# Mutational analysis of an antibody Fv against an N-acetyltransferase

The target was an N-acetyltransferase from the Terrabacteria group.

Target sequence: MEFIQEENKIYLNDENNHMLAVVTFPKLQDNMVNIDHTFVDPSLRGQGVAGKLMEAAVAYFRSNGLKAKPTCSYAVKWFSEHPEYNDVLM

Starting Fv, with heavy (HC) and light (LC) chains each numbered sequentially: VH: QVQLVQSGAEVKKPGSSVKVSCKASGYTSTRYTFSWVRQAPGQGLEWIGGILPSLGLTNYNAKFQGRVTITVDKSTTTAYMELSSLRSEDTAVYFCARFGYSRGGTFEEVWGQGTTVTVSS VL: DIQMTQSPSSLSASVGDRVTITCKASQSILNKLAWYQQKPGKAPKFLIYAASKLQSGVPDRFSGSGSGTDFTLTISSLQPEDFATYFCQQEDKSPLTFGQGTKLEIK

Folding the sequences together gives this model.
Amino acid sequence: MEFIQEENKIYLNDENNHMLAVVTFPKLQDNMVNIDHTFVDPSLRGQGVAGKLMEAAVAYFRSNGLKAKPTCSYAVKWFSEHPEYNDVLM
Amino acid sequence: QVQLVQSGAEVKKPGSSVKVSCKASGYTSTRYTFSWVRQAPGQGLEWIGGILPSLGLTNYNAKFQGRVTITVDKSTTTAYMELSSLRSEDTAVYFCARFGYSRGGTFEEVWGQGTTVTVSS
Amino acid sequence: DIQMTQSPSSLSASVGDRVTITCKASQSILNKLAWYQQKPGKAPKFLIYAASKLQSGVPDRFSGSGSGTDFTLTISSLQPEDFATYFCQQEDKSPLTFGQGTKLEIK
């Protein structure tokens, strides 16, 4: 699965450039981001796309020395279930 | 509205394989997934797996991993579910479902009529 | 796997009754819960998604509520066509799992 990575978001488009999934993490302050939004198109239900977005986000944060504050409900739940990624939490 | 038509009933011997088809007709969007669910006689529903064709992603219930393959022919909008190494406990009605959008942009889930697979010696 | 437990397993009711069916998840699934209706020999029919949102074409006597682990399907005034088996399904984590079903019978 090839996600598109930008400074403040990671997302997935279909072949017609319709966004199918996204995680956003706007900057809070130096080296800190707020994971404030996740979206997965309803047609993608049951395929684990939201979790794969979170894994991609964590990899990006680790590579860039970023810490994250999860504020959207999915991200909060996801980190509570995956303590192996607590190294990127603020 | 999308309609899903599944292939006909099958009687199989233990150890063989079955491949069930599920053809979508009518309006189709490019944003959709297919799922397969089975129901043994007198029992509840069991999710087998699903596929997101635009990205070639599949997700299987671990119970069936190694025995099931789900595919889609995008040109005919037909999903397939192949289950190998059949056992008597695989006797069930197999349903396909499509998660997608109507012509009016409303999210909908549509089901095929079911395919009865009977596994007996 | 996330276990989904429905209550009751069966119930008898009369046309016009208010019926409540519950579904409990073994861990939080947020609002990622669907409700289905199934009549004998037929495919399931999608009723509710995201715990509370009615699918297009579903009568408004059906409603859903809940979040986290505890969810409810309510039929406000039972009609003859509502006698069926009802299933909840979680859509939060693979494998997607269904409740064992609640059979709603005519009294």

All structures and changes in binding were computed, and none was measured.

## 1. HC L52F

According to the structural model, HC L52F greatly increased binding. In CDR-H2, the leucine had rested against target L44 alone, whereas phenylalanine also reached L20, S43 and Q47. HC G50 and L57 gained contacts with target Q47 as well. The larger ring probably covered this partly hydrophobic patch more fully, and the variant became the working design.

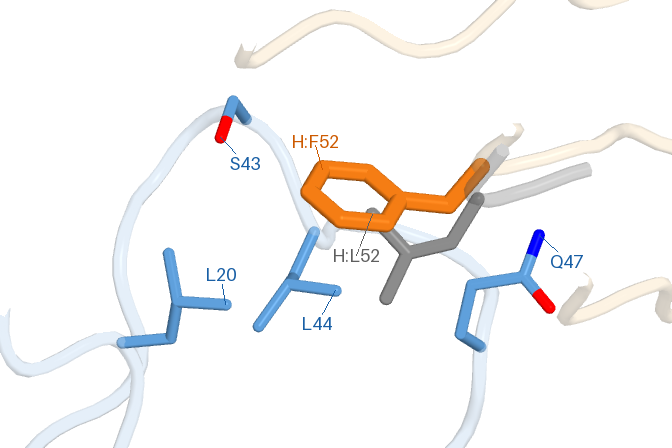
HC L52F beside target L20, S43, L44 and Q47, with the old side chain gray, the new one orange and target residues blue. These views use one predicted model apiece and draw its polar contacts as dashes; the text goes by what most predictions agree on, which may be fewer bonds.

## 2. LC I29T and E91N

With LC I29T and E91N, the predicted interaction was severely undermined. In CDR-L3, E91 had formed a salt bridge with target R45, while I29 in CDR-L1 had only grazed target K77. The variant could not be placed reliably, so its contacts were unknown. Losing the charge opposite R45 was a plausible but unproven cause. Neither mutation was kept.

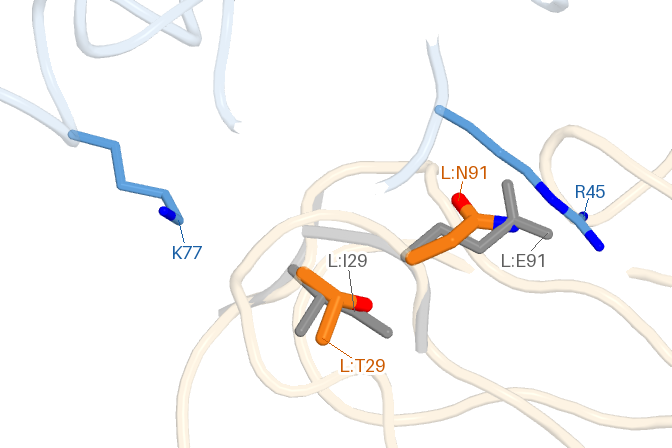
LC E91N and I29T near target R45 and K77, with the variant superimposed on the earlier pose.

## 3. HC G50N

HC G50N was predicted to make the Fv a looser binder than the working design, and was discarded. This CDR-H2 glycine had hydrogen-bonded to target Q47 through its backbone. Asparagine also bonded to Q47, but HC N59 lost its packing there, and LC Y36 lost a hydrogen bond to target R45. The added side chain may have crowded its neighbors.

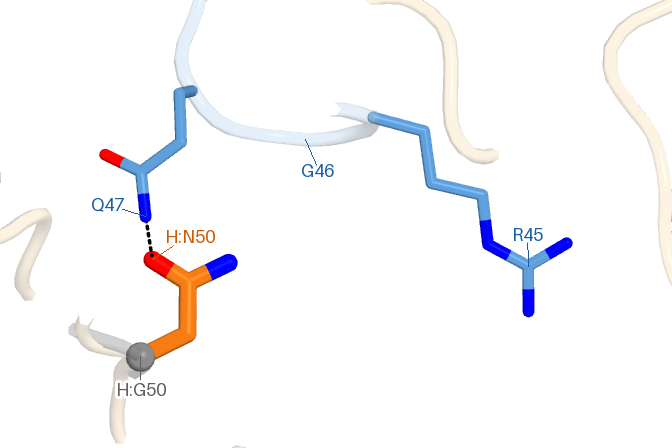
HC G50N with target R45, G46 and Q47.

## 4. LC E91Y and K93E

Swapped into the working design, LC E91Y and K93E impaired modelled binding. Tyrosine still lay against target R45 but could not preserve the salt bridge. Nearby in CDR-L3, the charge reversal traded a salt bridge with target E81 for one with K77, leaving like charges close together at E81. Either cost could have contributed, and the pair was set aside.

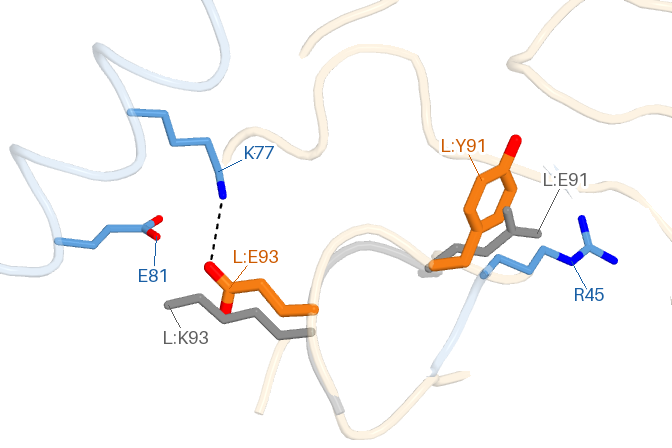
LC K93E and E91Y with target R45, K77 and E81.

## 5. HC F99Y and LC K93E

For predicted binding, HC F99Y with LC K93E was beneficial. In CDR-H3, phenylalanine had contacted target P42 and R45; tyrosine contacted S43 and R45 and added a hydrogen bond to the R45 backbone. LC E93 again paired with target K77 while lying near E81. The new hydrogen bond offered a reasonable explanation, although F99Y was not tested alone. Both mutations entered the working design.

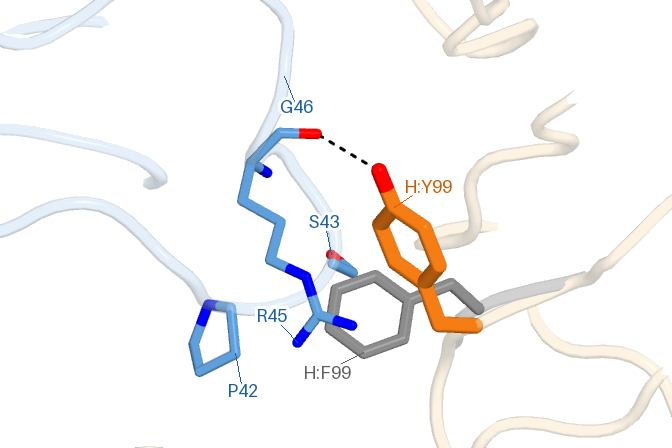
HC F99Y with target P42, S43, R45 and G46.

## 6. HC F52W and LC S28Q

The mutant carrying HC F52W and LC S28Q looked like a large step backward in the prediction. HC F52 had fitted against target L20, S43 and L44, and LC S28, in CDR-L1, against target K77. No dependable arrangement of the new complex emerged. Tryptophan may have been too bulky, but there were no contacts to confirm this. The working design was retained.

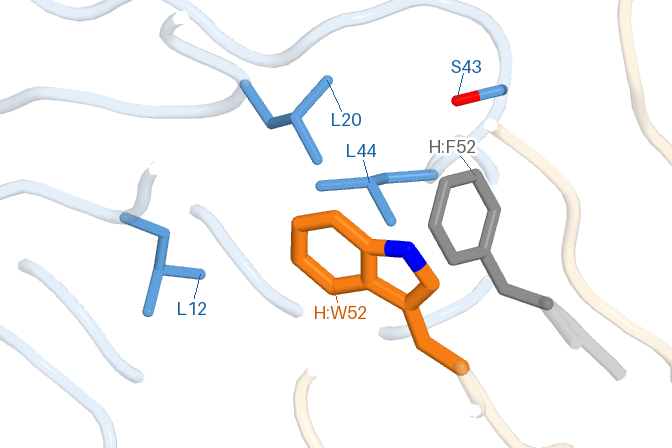
HC F52W with target L12, L20, S43 and L44.

## 7. HC F52T and F107L

In the structural model, HC F52T with F107L sharply decreased binding. Threonine hydrogen-bonded to target Q47 but gave up the packing against L20, S43 and L44. Leucine in CDR-H3 kept target P42 and lost S43, and HC Y99 lost its bond to the target backbone. A polar contact apparently could not compensate for removing both rings, and neither mutation was adopted.

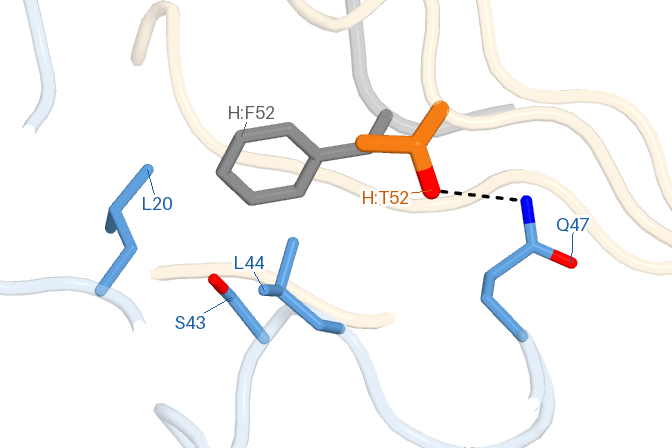
HC F52T with target L20, S43, L44 and Q47.

## 8. HC Y101R and LC D92Q

Owing to HC Y101R and LC D92Q, the computed interaction was greatly weakened. In CDR-H3, tyrosine had hydrogen-bonded to target D41 and lain against D41 and S43; arginine offered only a salt bridge to D41. LC Q92 touched target K77 without the former charge pairing.

The Fv also shifted, gaining hydrogen bonds to target E15 while losing contacts that included the salt bridge from HC R31 to target D41. The cost may therefore have been spread across the interface. The variant was dropped.

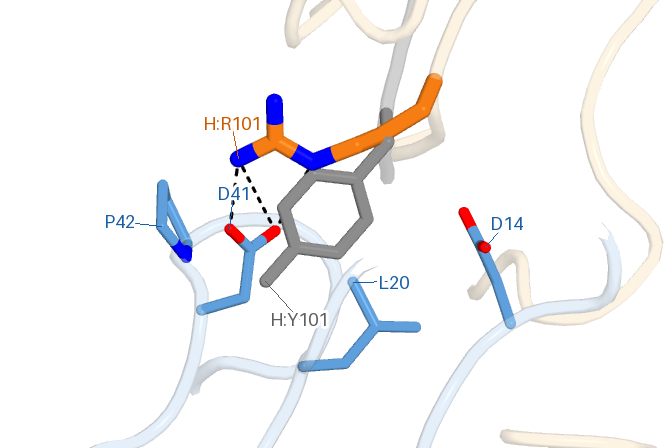
HC Y101R near target D14, L20, D41 and P42, with the earlier binder superimposed on the new pose.

## 9. LC E91D and L96M

LC E91D and L96M together were predicted to make the Fv a tighter binder. The shorter aspartate preserved the packing and salt bridge with target R45, and methionine, also in CDR-L3, met target G46 as leucine had. These unchanged contacts did not explain the gain. Both mutations were carried forward.

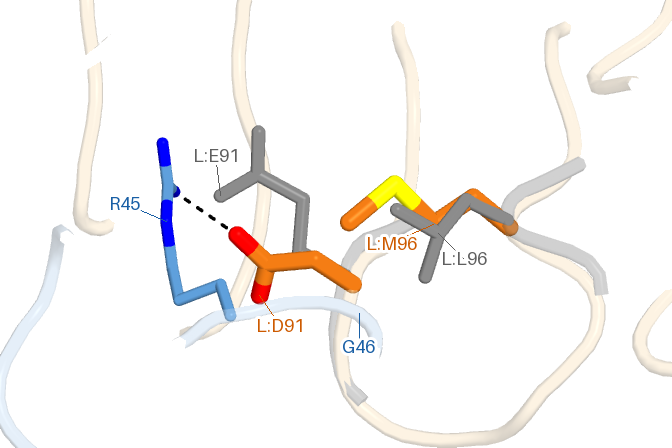
LC E91D and L96M with target R45 and G46.

## 10. LC D92Y

Introduced into the working design, LC D92Y did not appreciably alter predicted binding. Tyrosine replaced the salt bridge to target K77 with packing against Y74 and K77 and a hydrogen bond to E81. LC S28 gained a backbone hydrogen bond to target K77, while LC Q27 lost its bond to target E81. Gains and losses seemed to cancel, and aspartate was retained.

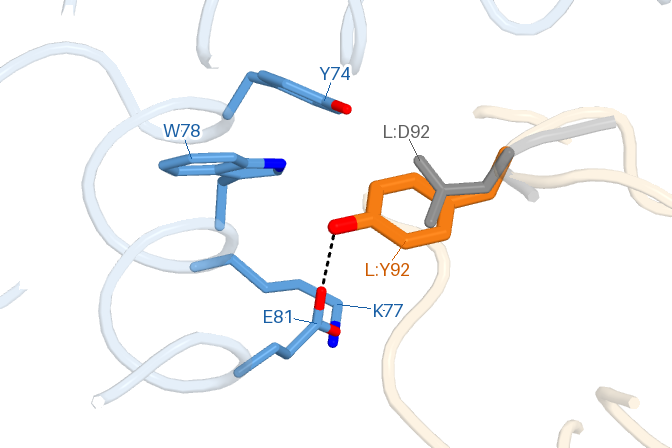
LC D92Y with target Y74, K77, W78 and E81.

## 11. LC L30I and M96L

For modelled binding, LC L30I with M96L was essentially inconsequential. Isoleucine in CDR-L1 covered target S73, Y74 and K77 like its isomer, and the restored LC L96 still met target G46. This hinted that LC E91D had mattered more in variant 9, although offsetting effects could not be excluded. The working design stayed unchanged.

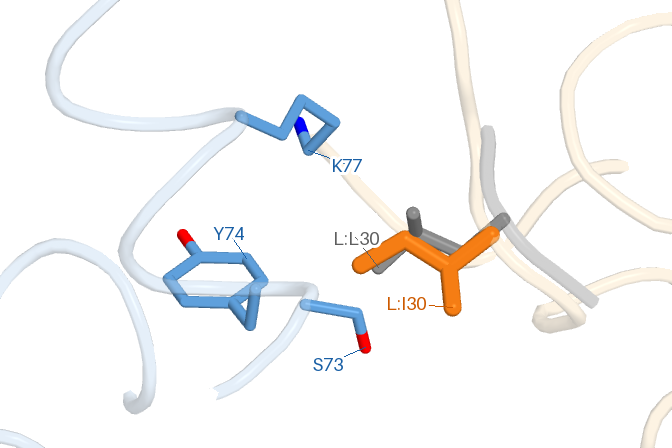
LC L30I with target S73, Y74 and K77.

## 12. HC F107N and LC D91E

The mutant combining HC F107N and LC D91E appeared in the model to be a major setback, and was not kept. Asparagine touched target P42 but not S43, and HC Y99 and L57 lost hydrogen bonds to target R45 and Q47, respectively. LC E91 maintained the salt bridge with target R45. Removing the ring may have loosened CDR-H3, but the accompanying reversion could also have contributed.

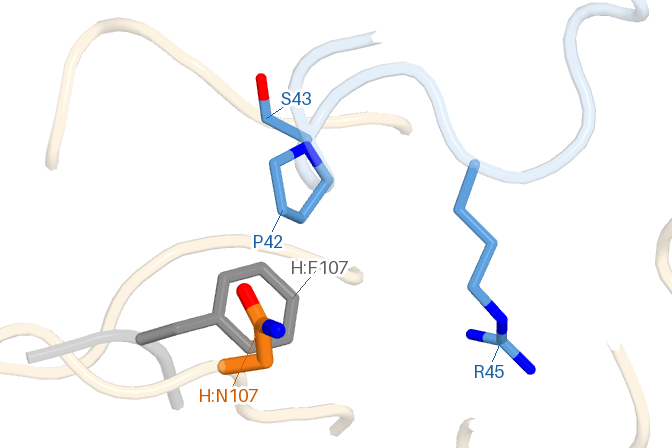
HC F107N with target P42, S43 and R45.

## 13. HC S54K

According to the model, HC S54K decreased binding. This CDR-H2 serine had scarcely reached target D14 and E15, whereas lysine lay against D14 and formed a salt bridge with E15. However, HC L57 lost its backbone hydrogen bond to target Q47. The new ion pair perhaps repaid neither that loss nor the cost of ordering a flexible side chain. Serine was retained.

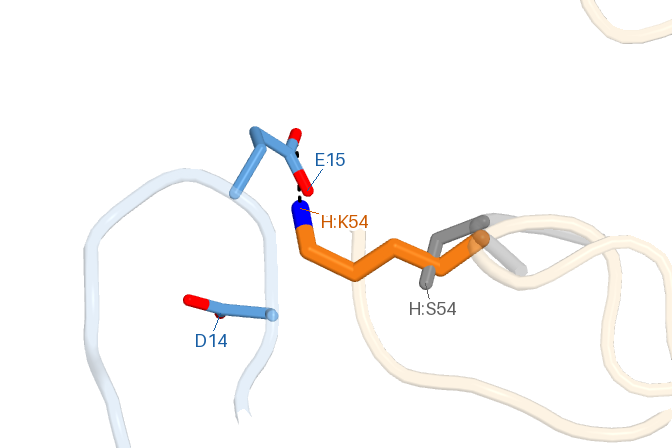
HC S54K with target D14 and E15.

## 14. LC S28Q

With LC S28Q alone, the predicted interaction was largely undisturbed. Glutamine lay against target K77 as serine had, and was not adopted. Its neutrality pointed to HC F52W as the likelier cause of the loss in variant 6, although the working design had since changed.

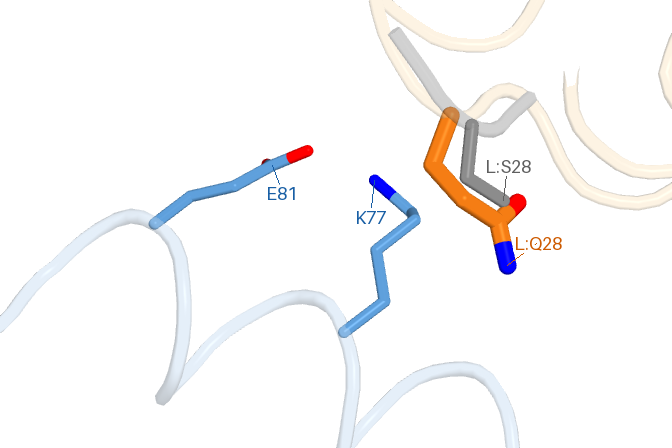
LC S28Q with target K77 and E81.

## 15. LC L30I and D92L

LC L30I and D92L were computed to leave the Fv neither clearly tighter nor looser. Isoleucine kept target Y74 and K77 but lost S73, while leucine exchanged the K77 salt bridge for packing against Y74 and K77. LC Q27 moved its hydrogen bond from target E81 to K77. As in variant 10, packing seemed able to substitute for charge. Neither mutation was carried forward.

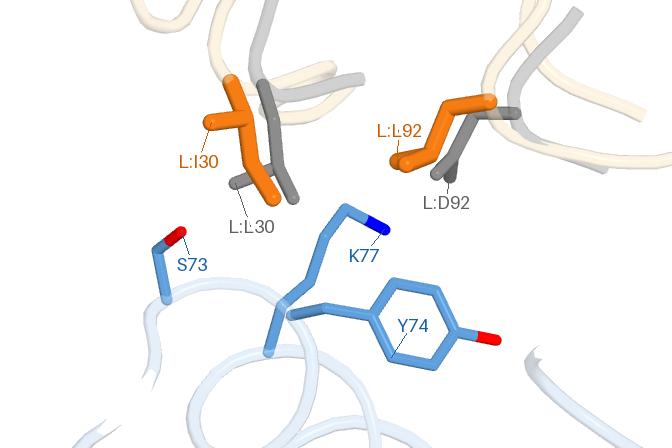
LC L30I and D92L with target S73, Y74 and K77.

## 16. HC Y101I and F107L

Placed in the working design, HC Y101I and F107L strongly impaired predicted binding. Isoleucine lost the hydrogen bond to target D41 and the packing against D41 and S43, and merely brushed P42. Leucine again kept target P42 without S43. New hydrogen bonds from LC Y36 and Q89 to target R45 apparently could not replace the aromatic contacts, and the pair was rejected.

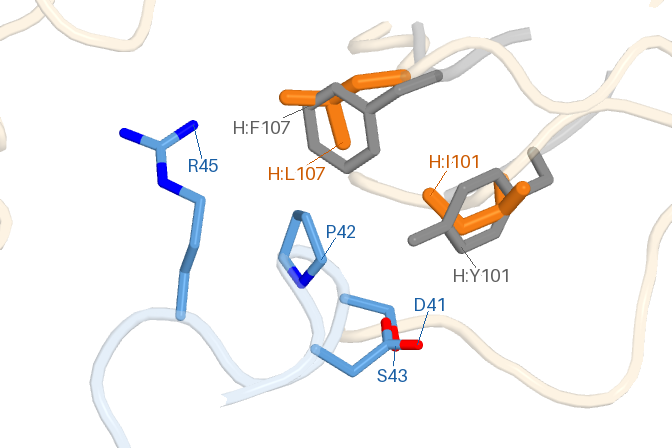
HC Y101I and F107L with target D41, P42, S43 and R45.

## The final design and the target's preferences

Variant 9 was the best design overall, with predicted binding far better than that of the starting Fv. It carried HC L52F and F99Y together with LC E91D, K93E and L96M.

Final sequence: VH: QVQLVQSGAEVKKPGSSVKVSCKASGYTSTRYTFSWVRQAPGQGLEWIGGIFPSLGLTNYNAKFQGRVTITVDKSTTTAYMELSSLRSEDTAVYFCARYGYSRGGTFEEVWGQGTTVTVSS VL: DIQMTQSPSSLSASVGDRVTITCKASQSILNKLAWYQQKPGKAPKFLIYAASKLQSGVPDRFSGSGSGTDFTLTISSLQPEDFATYFCQQDDESPMTFGQGTKLEIK

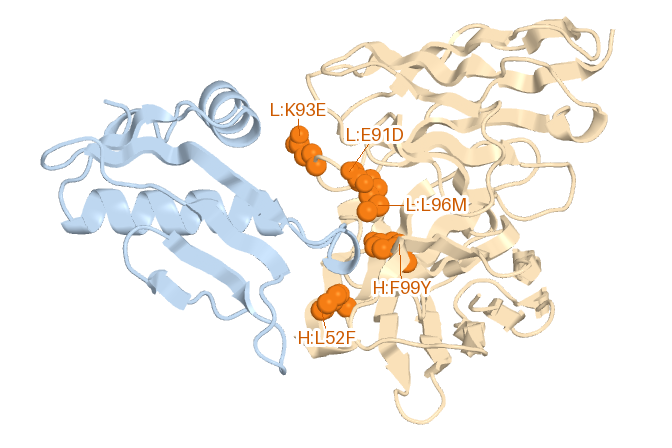
The final complex, with the target pale blue, the binder pale orange and side chains differing from the start shown as orange spheres.

The predictions favored aromatic side chains around the target segment from D41 to Q47. The clearest case was phenylalanine at HC 52, against target L20, S43 and L44. Paired mutations also supported tyrosine at HC 99 for the target R45 backbone, tyrosine at HC 101 for target D41, and phenylalanine at HC 107 for target P42 and S43. They likewise favored an acid at LC 91, possibly aspartate in particular, opposite target R45.

The light-chain edge facing target Y74 and K77 was more permissive, accepting serine or glutamine at LC 28, leucine or isoleucine at LC 30, and aspartate, tyrosine or leucine at LC 92. The predictions disfavored asparagine in place of HC G50 and lysine at HC 54. They also disfavored combinations that put threonine or tryptophan at HC 52, removed the rings at HC 101 or 107, or neutralized LC 91.